The target is acylphosphatase from Microbacteriaceae.

Target sequence: MKRVHIIVTGTVQGVGFRYATKAEAERLGVTGWVRNVGSDRVEAEVQGDDDRVDEMQRWLQHGPPYAAVERINVGDAAIVDGEERFRILRTE

Starting binder sequence: RVLSKAELERRIERRMAQILEEAVRREATPREFLRAMEDYLDSVGAEEEFYDRIYAATFARFMAAHERRMRRLGLLPPPR

This is the structural model for those sequences.
Amino acid sequence: MKRVHIIVTGTVQGVGFRYATKAEAERLGVTGWVRNVGSDRVEAEVQGDDDRVDEMQRWLQHGPPYAAVERINVGDAAIVDGEERFRILRTE
Amino acid sequence: RVLSKAELERRIERRMAQILEEAVRREATPREFLRAMEDYLDSVGAEEEFYDRIYAATFARFMAAHERRMRRLGLLPPPR
Repeated sequence: MKRVHIIVTGTVQGVGFRYATKAEAERLGVTGWVRNVGSDRVEAEVQGDDDRVDEMQRWLQHGPPYAAVERINVGDAAIVDGEERFRILRTE
Repeated sequence: RVLSKAELERRIERRMAQILEEAVRREATPREFLRAMEDYLDSVGAEEEFYDRIYAATFARFMAAHERRMRRLGLLPPPR
């Protein structure tokens, strides 16, 4: 089990990115959250089995059909005990 | 003026239905509809579970109408 922190930069707001991210996370069985940051970024934390988190990370490099991802930055994050859902958080 | 949770949710449901109707009438692209829906939902302070439900339901209804239009125009194959 691992957790990653991800920043996706590009044309990633107003294209269904957050909702598609939640749908994909639910399909893969990973937990965490996603939110918009500024005008051109989506921030996420993703937790679950290592191969599921890797698959989620690969999906985030492209996002939904109307997104244009320019950059992705990934770092490690501390495990959150008892996290059972993937959530959309309010914009920061 | 302070709205109850139920009143706020009903107001959001009505507004989302209006956004959907306008998008269908104007023959909006999925991208244009997503932008309008997300702009509105970001501006309101509803609880997360309500957001999830209204987003999914509204987008599904838009896509159904959009697909019907594309079939009428010959841009998608007929359903099986």

All structures and binding outcomes described here are computed, not measured.

## Step 1: Positions 31 and 49

Together, Arg31Glu and Glu49Asp are predicted to strengthen binding. In the binder's second helix, residue 31 gives up packing on target Val15 and only grazes Gly14. In the third helix, the shorter Asp49 keeps the salt bridge to target Arg85. Binder Asp42, Glu48 and Tyr51 gain contacts with Leu89 or Thr91 near the target's C-terminus, which may outweigh losses at target Gly14 and Tyr66. Neither replacement can be credited alone, and both carry forward.

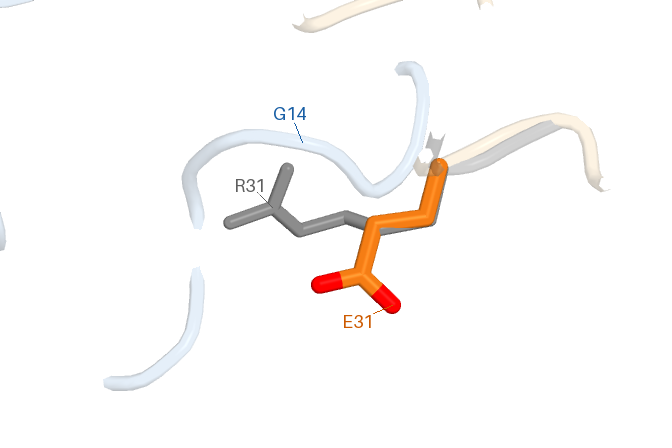
Arg31Glu near target Gly14, with the old side chain gray, the new one orange and target residues blue. The close-ups each come from a single predicted structure, whose polar contacts are dashed; the text counts only contacts that most of the models share.

## Step 2: Positions 34, 47 and 59

With Leu34Asn, Glu47Phe and Phe59His in place, the modelled binder falls far below the best design so far. No reliable pose emerges. Binder Leu34 had packed against the target's Gly14–Gly16 loop and Phe59 against target Tyr19, while Glu47 lay at the edge of target Arg90. Making two hydrophobic contact residues polar is a plausible cause, and the set is dropped.

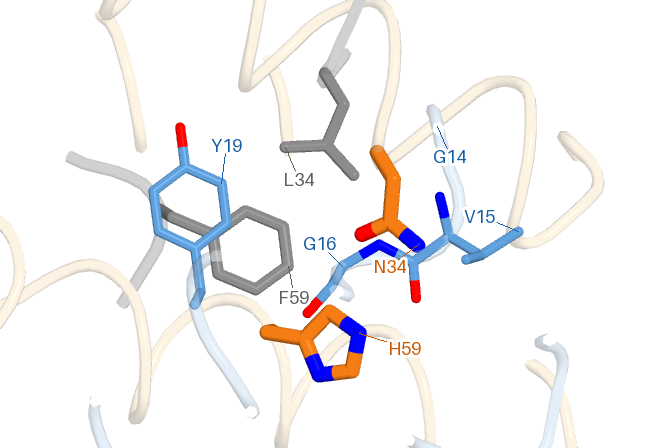
Leu34Asn and Phe59His with target Gly14, Val15, Gly16 and Tyr19.

## Step 3: Positions 34 and 46

Predicted binding strength for the Leu34Phe, Ala46Leu variant is lower than for the best design so far. Its placement on the target is uncertain. Phenylalanine keeps binder position 34 hydrophobic but may be too bulky for the target's glycine-rich loop. Ala46, in the loop between the binder's second and third helices, had bonded to target Arg90 through its backbone, which a larger side chain could displace. Neither replacement is kept.

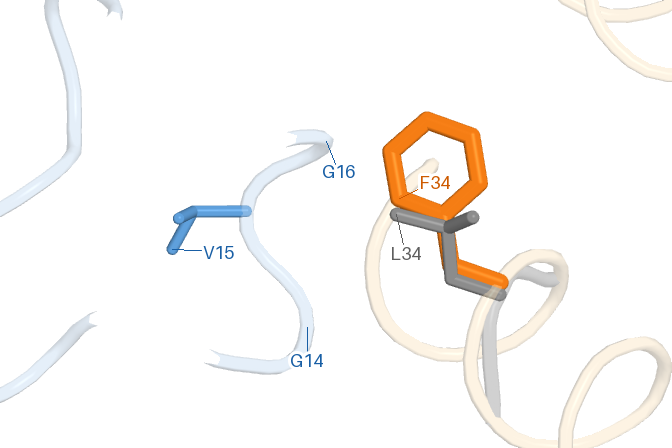
Leu34Phe, laid onto the earlier pose, with target Gly14, Val15 and Gly16.

## Step 4: Positions 48 and 52

Glu48Asp and Asp52Glu together weaken computed binding. The variant has no dependable pose. Binder Glu48 had paired with target Arg87, while Asp52 bridged to target Lys22 and Arg85 and hydrogen-bonded to the Ile88 backbone. Both replacements preserve charge, so side-chain reach probably matters on this face of the third helix. The pair is rejected.

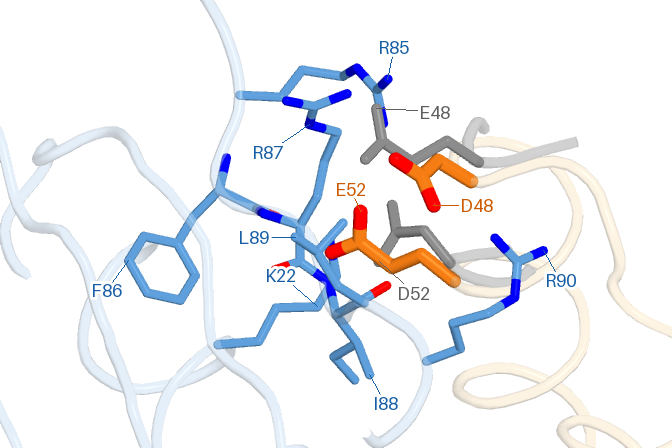
Asp52Glu and Glu48Asp, laid onto the earlier pose, with target Lys22 and Arg85 through Arg90.

## Step 5: Position 48

With Glu48Asp alone, the binder is predicted to outbind the best design so far. The shorter acid still packs on target Leu89 but switches its salt bridge from target Arg87 to Arg90, a pairing that seems to suit this pose. This also points to Asp52Glu, alone or in combination, as the liability in step 4. Asp48 carries forward.

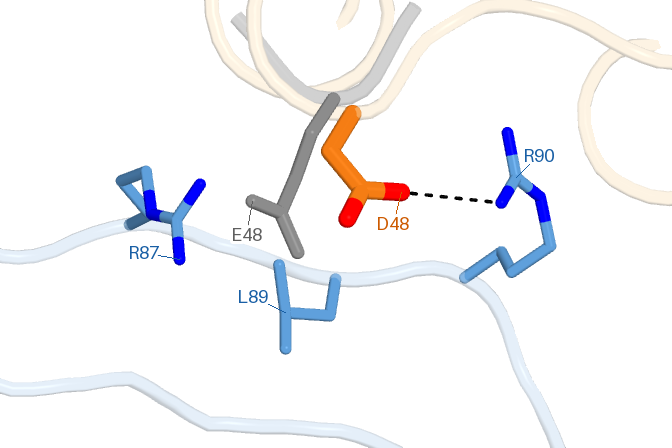
Glu48Asp with target Arg87, Leu89 and Arg90.

## Step 6: Positions 52 and 59

Binding for the Asp52Glu, Phe59Leu variant is expected to be weaker than for the best design so far. The pose shifts. Binder Glu52 keeps the salt bridge to target Lys22, but loses the bond to the Ile88 backbone and comes close to the like-charged target Glu26. Binder Leu59 does not maintain phenylalanine's packing on target Tyr19. Either change could be costly, and both are discarded.

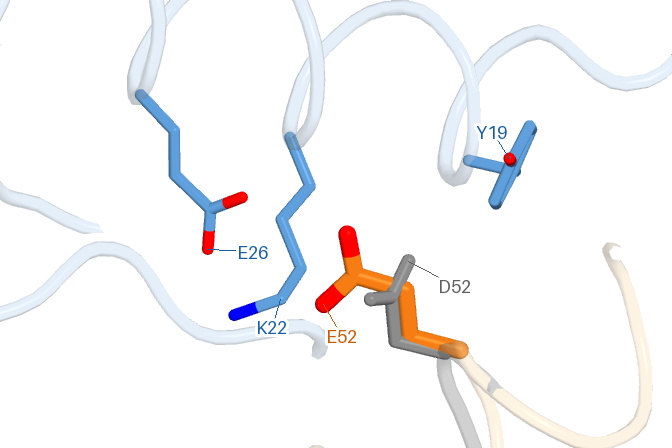
Asp52Glu with target Tyr19, Lys22 and Glu26.

## Step 7: Positions 49, 55 and 59

Asp49Glu, Tyr55Ile and Phe59Leu sharply weaken predicted binding. No convincing complex forms. Binder Asp49 had bridged to target Arg85 and Arg87, Tyr55 had packed on target Arg18 and Ile88, and Phe59 on target Tyr19. Exchanging two broad rings for smaller aliphatic groups may leave the third helix poorly seated, although the longer acid could contribute. None is retained.

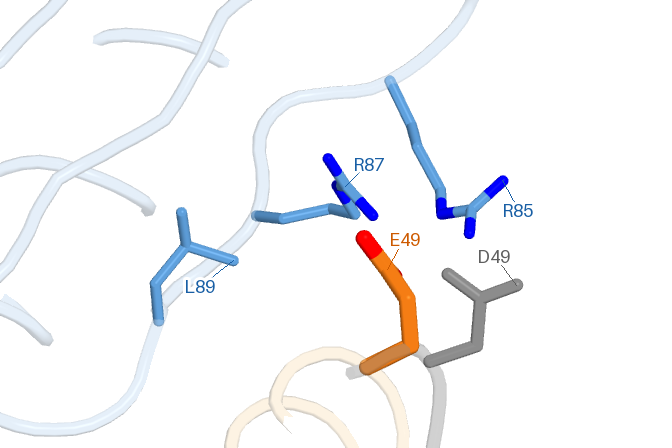
Asp49Glu, laid onto the earlier pose, with target Arg85, Arg87 and Leu89.

## Step 8: Positions 31 and 52

With Glu31Asn and Asp52Trp, the modelled binder roughly matches the best design so far. In a shifted pose, binder Asn31 packs on target Tyr66. Binder Trp52 gives up the salt bridge to target Lys22 and instead packs on Arg18, Tyr19 and Ile88. The new packing may offset the lost polar contacts, so an acid is not indispensable here. With no clear gain, the pair is set aside.

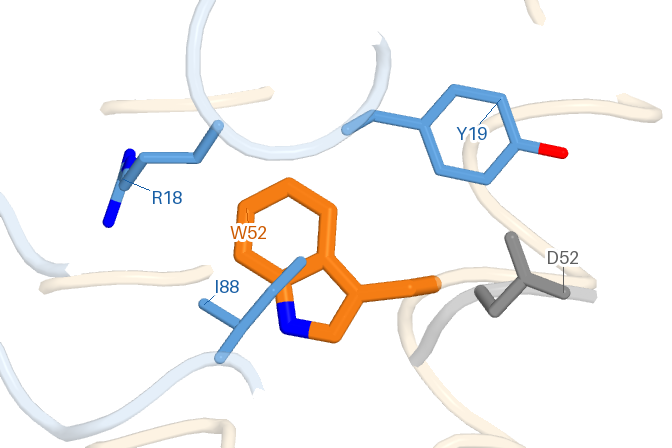
Asp52Trp with target Arg18, Tyr19 and Ile88.

## Step 9: Positions 38 and 59

Computed binding strength for the Glu38Lys, Phe59Leu variant is far below that of the best design so far. Its pose is unresolved. Glu38, in the binder's second helix, had formed a salt bridge with target Arg18, and lysine would put a positive charge beside that arginine. Repulsion is a likely cause, though the binder also loses the ring that packed on target Tyr19. Both replacements are dropped.

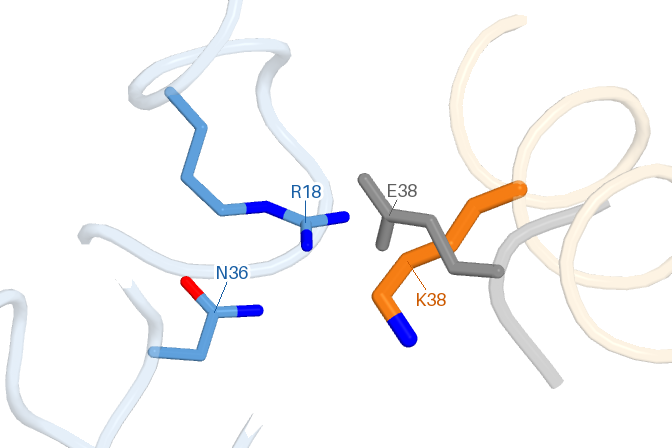
Glu38Lys with target Arg18 and Asn36.

## Step 10: Positions 38 and 52

Glu38Trp and Asp52Val are predicted to weaken binding greatly. The binder cannot be placed with confidence. The replacements remove the acids that paired with target Arg18 and Lys22, and valine offers little of the packing surface that tryptophan supplied at binder position 52. Uncompensated loss of these salt bridges may explain the result. Neither is kept.

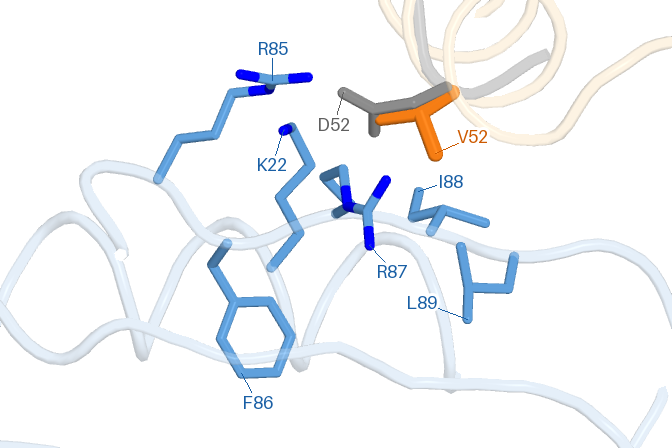
Asp52Val, laid onto the earlier pose, with target Lys22 and Arg85 through Leu89.

## Step 11: Positions 11 and 31

With Arg11Glu and Glu31Arg in place, the binder is expected to outbind the best design so far. Residue 11, in the binder's first helix, has no lasting target contact in either form, and the restored Arg31 only brushes target Gly14 and Val15. These contacts do not explain the gain. Both replacements carry forward.

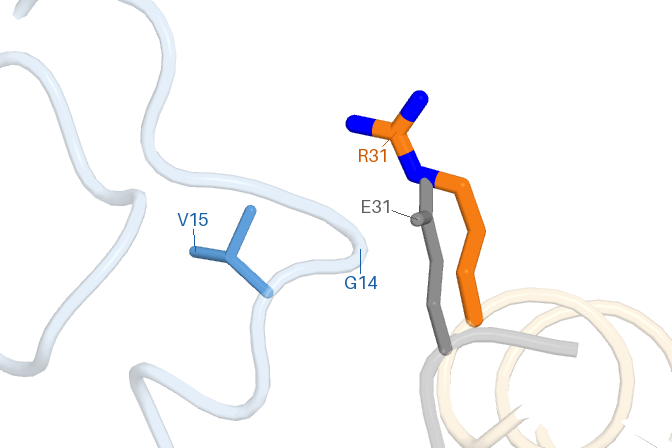
Glu31Arg with target Gly14 and Val15.

## Step 12: Positions 51, 56 and 60

Predicted binding for the Tyr51Phe, Ala56Leu, Ala60Trp variant is much weaker than for the best design so far. Binder Tyr51 had hydrogen-bonded to target Arg18 and packed on Ile88, Leu89 and Arg90. In the shifted pose, Phe51 holds none of these contacts. The larger residues add little: binder Leu56 leaves target Lys22 and grazes Ala23, while Trp60 finds no steady partner. Lost anchoring without replacement seems the likely cost, and the set is rejected.

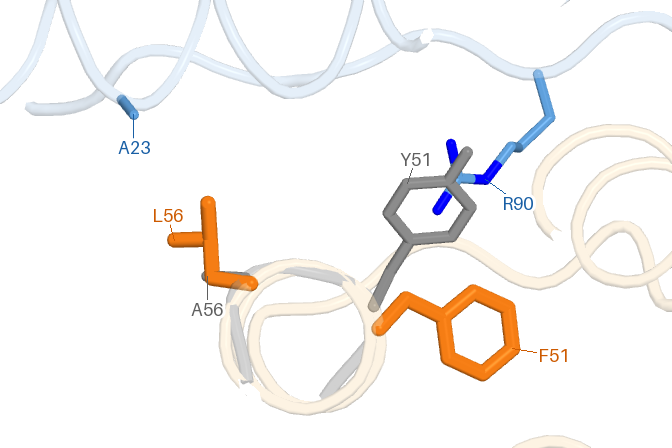
Tyr51Phe and Ala56Leu with target Ala23 and Arg90.

## Step 13: Position 55

Tyr55Phe greatly weakens modelled binding. Without its hydroxyl, the binder's ring moves from target Arg18 and Ile88 to Gly16 and Tyr19. The binder shifts, gaining contacts at target Gly14 and Tyr66 but losing hydrogen bonds to Arg90 and Thr91. In this sequence background, the trade appears unfavorable, and Tyr55 stays.

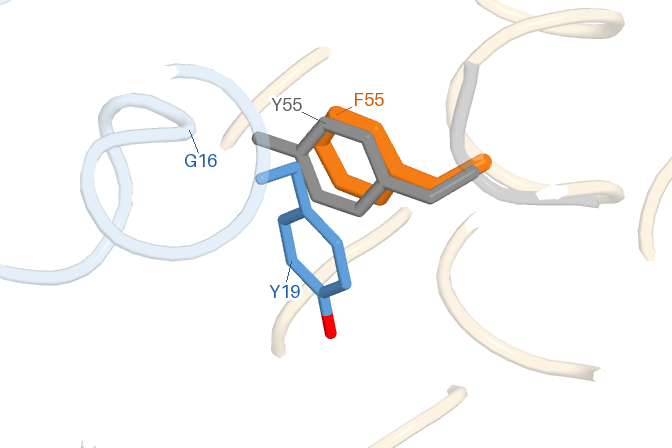
Tyr55Phe with target Gly16 and Tyr19.

## Step 14: Position 47

With Glu47Gln, the binder is predicted to fall well short of the best design so far. This binder loop residue had only skimmed target Arg90, whereas glutamine packs and hydrogen-bonds there. However, the pose shifts, and binder Asp42 and Ala46 lose their bonds to target Thr91 and Arg90, respectively. Those losses, or the removal of negative charge near an arginine, may outweigh the new contact. Glu47 stays.

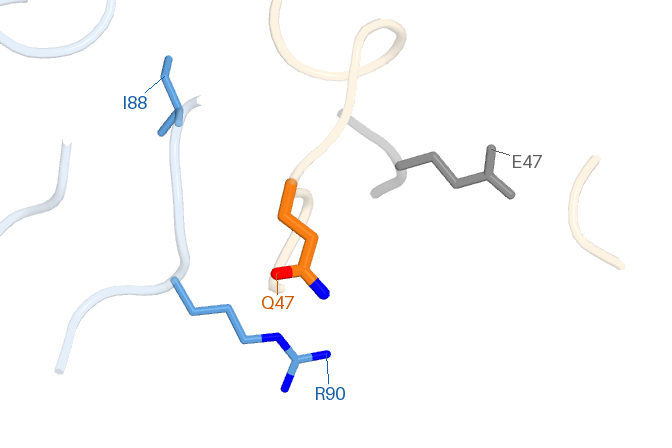
Glu47Gln with target Ile88 and Arg90.

## Step 15: Positions 42 and 51

Computed binding strength for the Asp42Thr, Tyr51Asp variant is far lower than for the best design so far. No trustworthy pose is found. Binder Asp42 had hydrogen-bonded to target Thr91, and Tyr51 had packed along target Ile88 to Arg90. Changing both probably loosens the hold on the target's C-terminal segment. The pair is discarded.

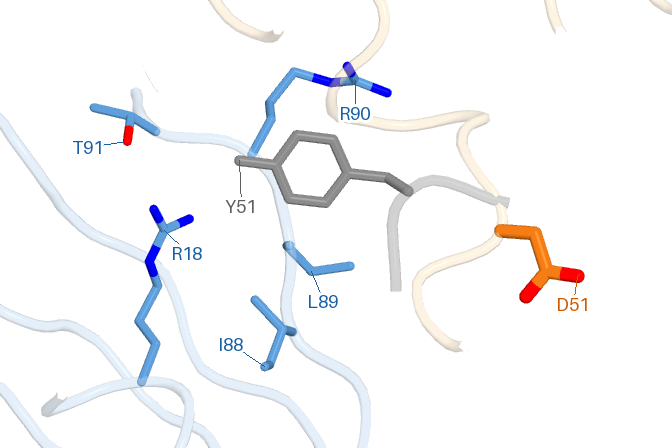
Tyr51Asp, laid onto the earlier pose, with target Arg18 and Ile88 through Thr91.

## Step 16: Positions 48, 51 and 55

Asp48Glu, Tyr51Leu and Tyr55Phe together strengthen predicted binding. The pose shifts, and binder Glu48 now forms salt bridges with target Lys22 and Arg87 and a hydrogen bond to the Ile88 backbone. Binder Leu51 only brushes target Tyr19 and Arg90, while Phe55 packs on Tyr19. Binder Pro30 and Leu34 gain packing on target Tyr66, and Arg35 bonds to Gly14, backbone to backbone, as the bonds to Thr91 are lost.

Tyr55Phe alone was strongly unfavorable, and aspartate had been preferred at position 48, so these positions appear interdependent. The smaller Leu51 may let the third helix settle where the longer acid is useful. All three carry forward.

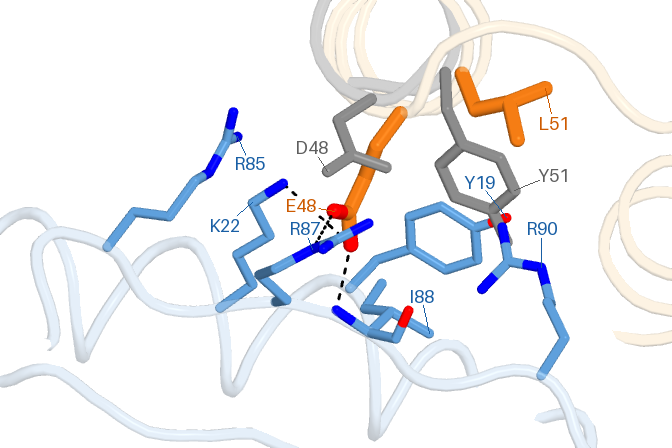
Asp48Glu and Tyr51Leu with target Tyr19, Lys22, Arg85, Arg87, Ile88 and Arg90.

## Step 17: Position 41

With Leu41Val, the modelled binder greatly underperforms the best design so far. Both side chains make only marginal contact with target Tyr19 and Arg90, so the contacts leave the loss unexplained. Valine is shorter and less favorable in helices, and it might disturb the binder's second helix. Leu41 stays.

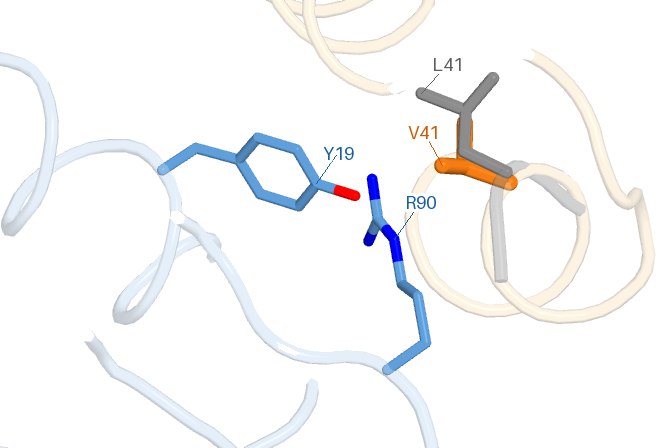
Leu41Val with target Tyr19 and Arg90.

## Step 18: Positions 42 and 63

Binding for the Asp42Pro, Met63Arg variant is expected to be far weaker than for the best design so far. The complex has no well-defined pose. Binder Asp42 had bridged to target Arg18 and Arg90, whereas Met63 only grazed target Tyr66. Proline removes the charge and can distort a helix, making it the likelier, though unisolated, cause. Both are dropped.

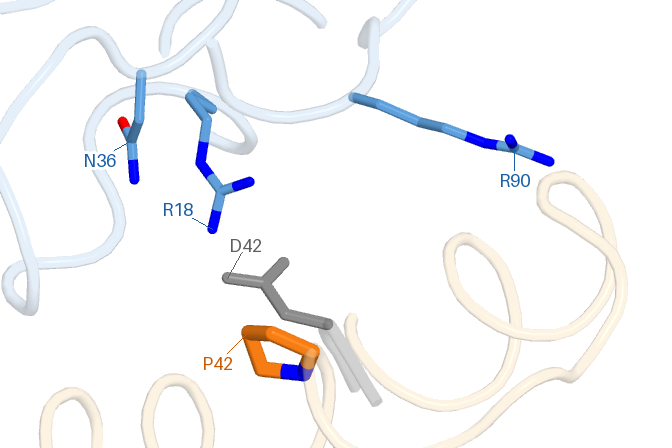
Asp42Pro with target Arg18, Asn36 and Arg90.

## Step 19: Positions 45, 54 and 57

Gly45Glu, Ile54Val and Ala57Glu leave predicted binding about as it is. Binder Glu45 just reaches target Arg90, and the backbone of neighboring Val44 gains a hydrogen bond to it. Binder positions 54 and 57 remain without steady target contacts, consistent with the small effect. The set is not adopted.

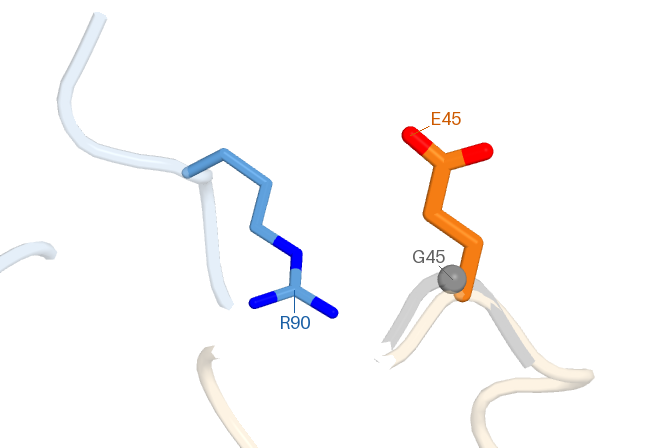
Gly45Glu with target Arg90.

## The best design

The best design overall comes from step 16 and is predicted to bind far better than the start, with a confidently modelled interface. Its net replacements are Arg11Glu, Glu49Asp, Tyr51Leu and Tyr55Phe.

Final binder sequence: RVLSKAELEREIERRMAQILEEAVRREATPREFLRAMEDYLDSVGAEEDFLDRIFAATFARFMAAHERRMRRLGLLPPPR

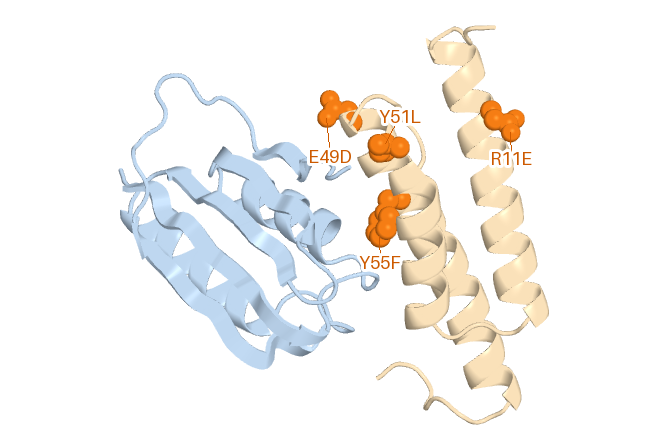
The final complex, with the target pale blue, the binder pale orange and side chains that differ from the start as orange spheres.

## What the predictions favor

The predictions favor acidic side chains facing the target's basic residues. In the binder's second helix, Glu38 pairs with target Arg18 and bonds to the Gly14 and Gly16 backbones, while Asp42 pairs with Arg18 and Arg90. In the third helix, Glu48 engages target Lys22, Arg87 and the Ile88 backbone, Asp49 meets Arg85, and Asp52 meets Lys22. Reach appears to matter alongside charge: the preferred acid at 48 depends on the surrounding sequence, and both variants with Glu52 fare worse.

Packing completes the interface. Binder Pro30, Arg31 and Leu34 cover target Val15 and Tyr66, and Arg35 bonds to the backbone of target Gln13 and Gly14. The predictions favor leucine at binder position 34 and an aromatic ring at 55, with Phe55 against target Tyr19 paying off only in combination with Glu48 and Leu51.

They disfavor Leu41Val and Glu47Gln, each tested alone before or after that rearrangement, although both original residues make little target contact. On the weaker evidence of combined replacements, they also argue against removing the acids at binder positions 38 and 42, changing Leu34 or replacing Phe59.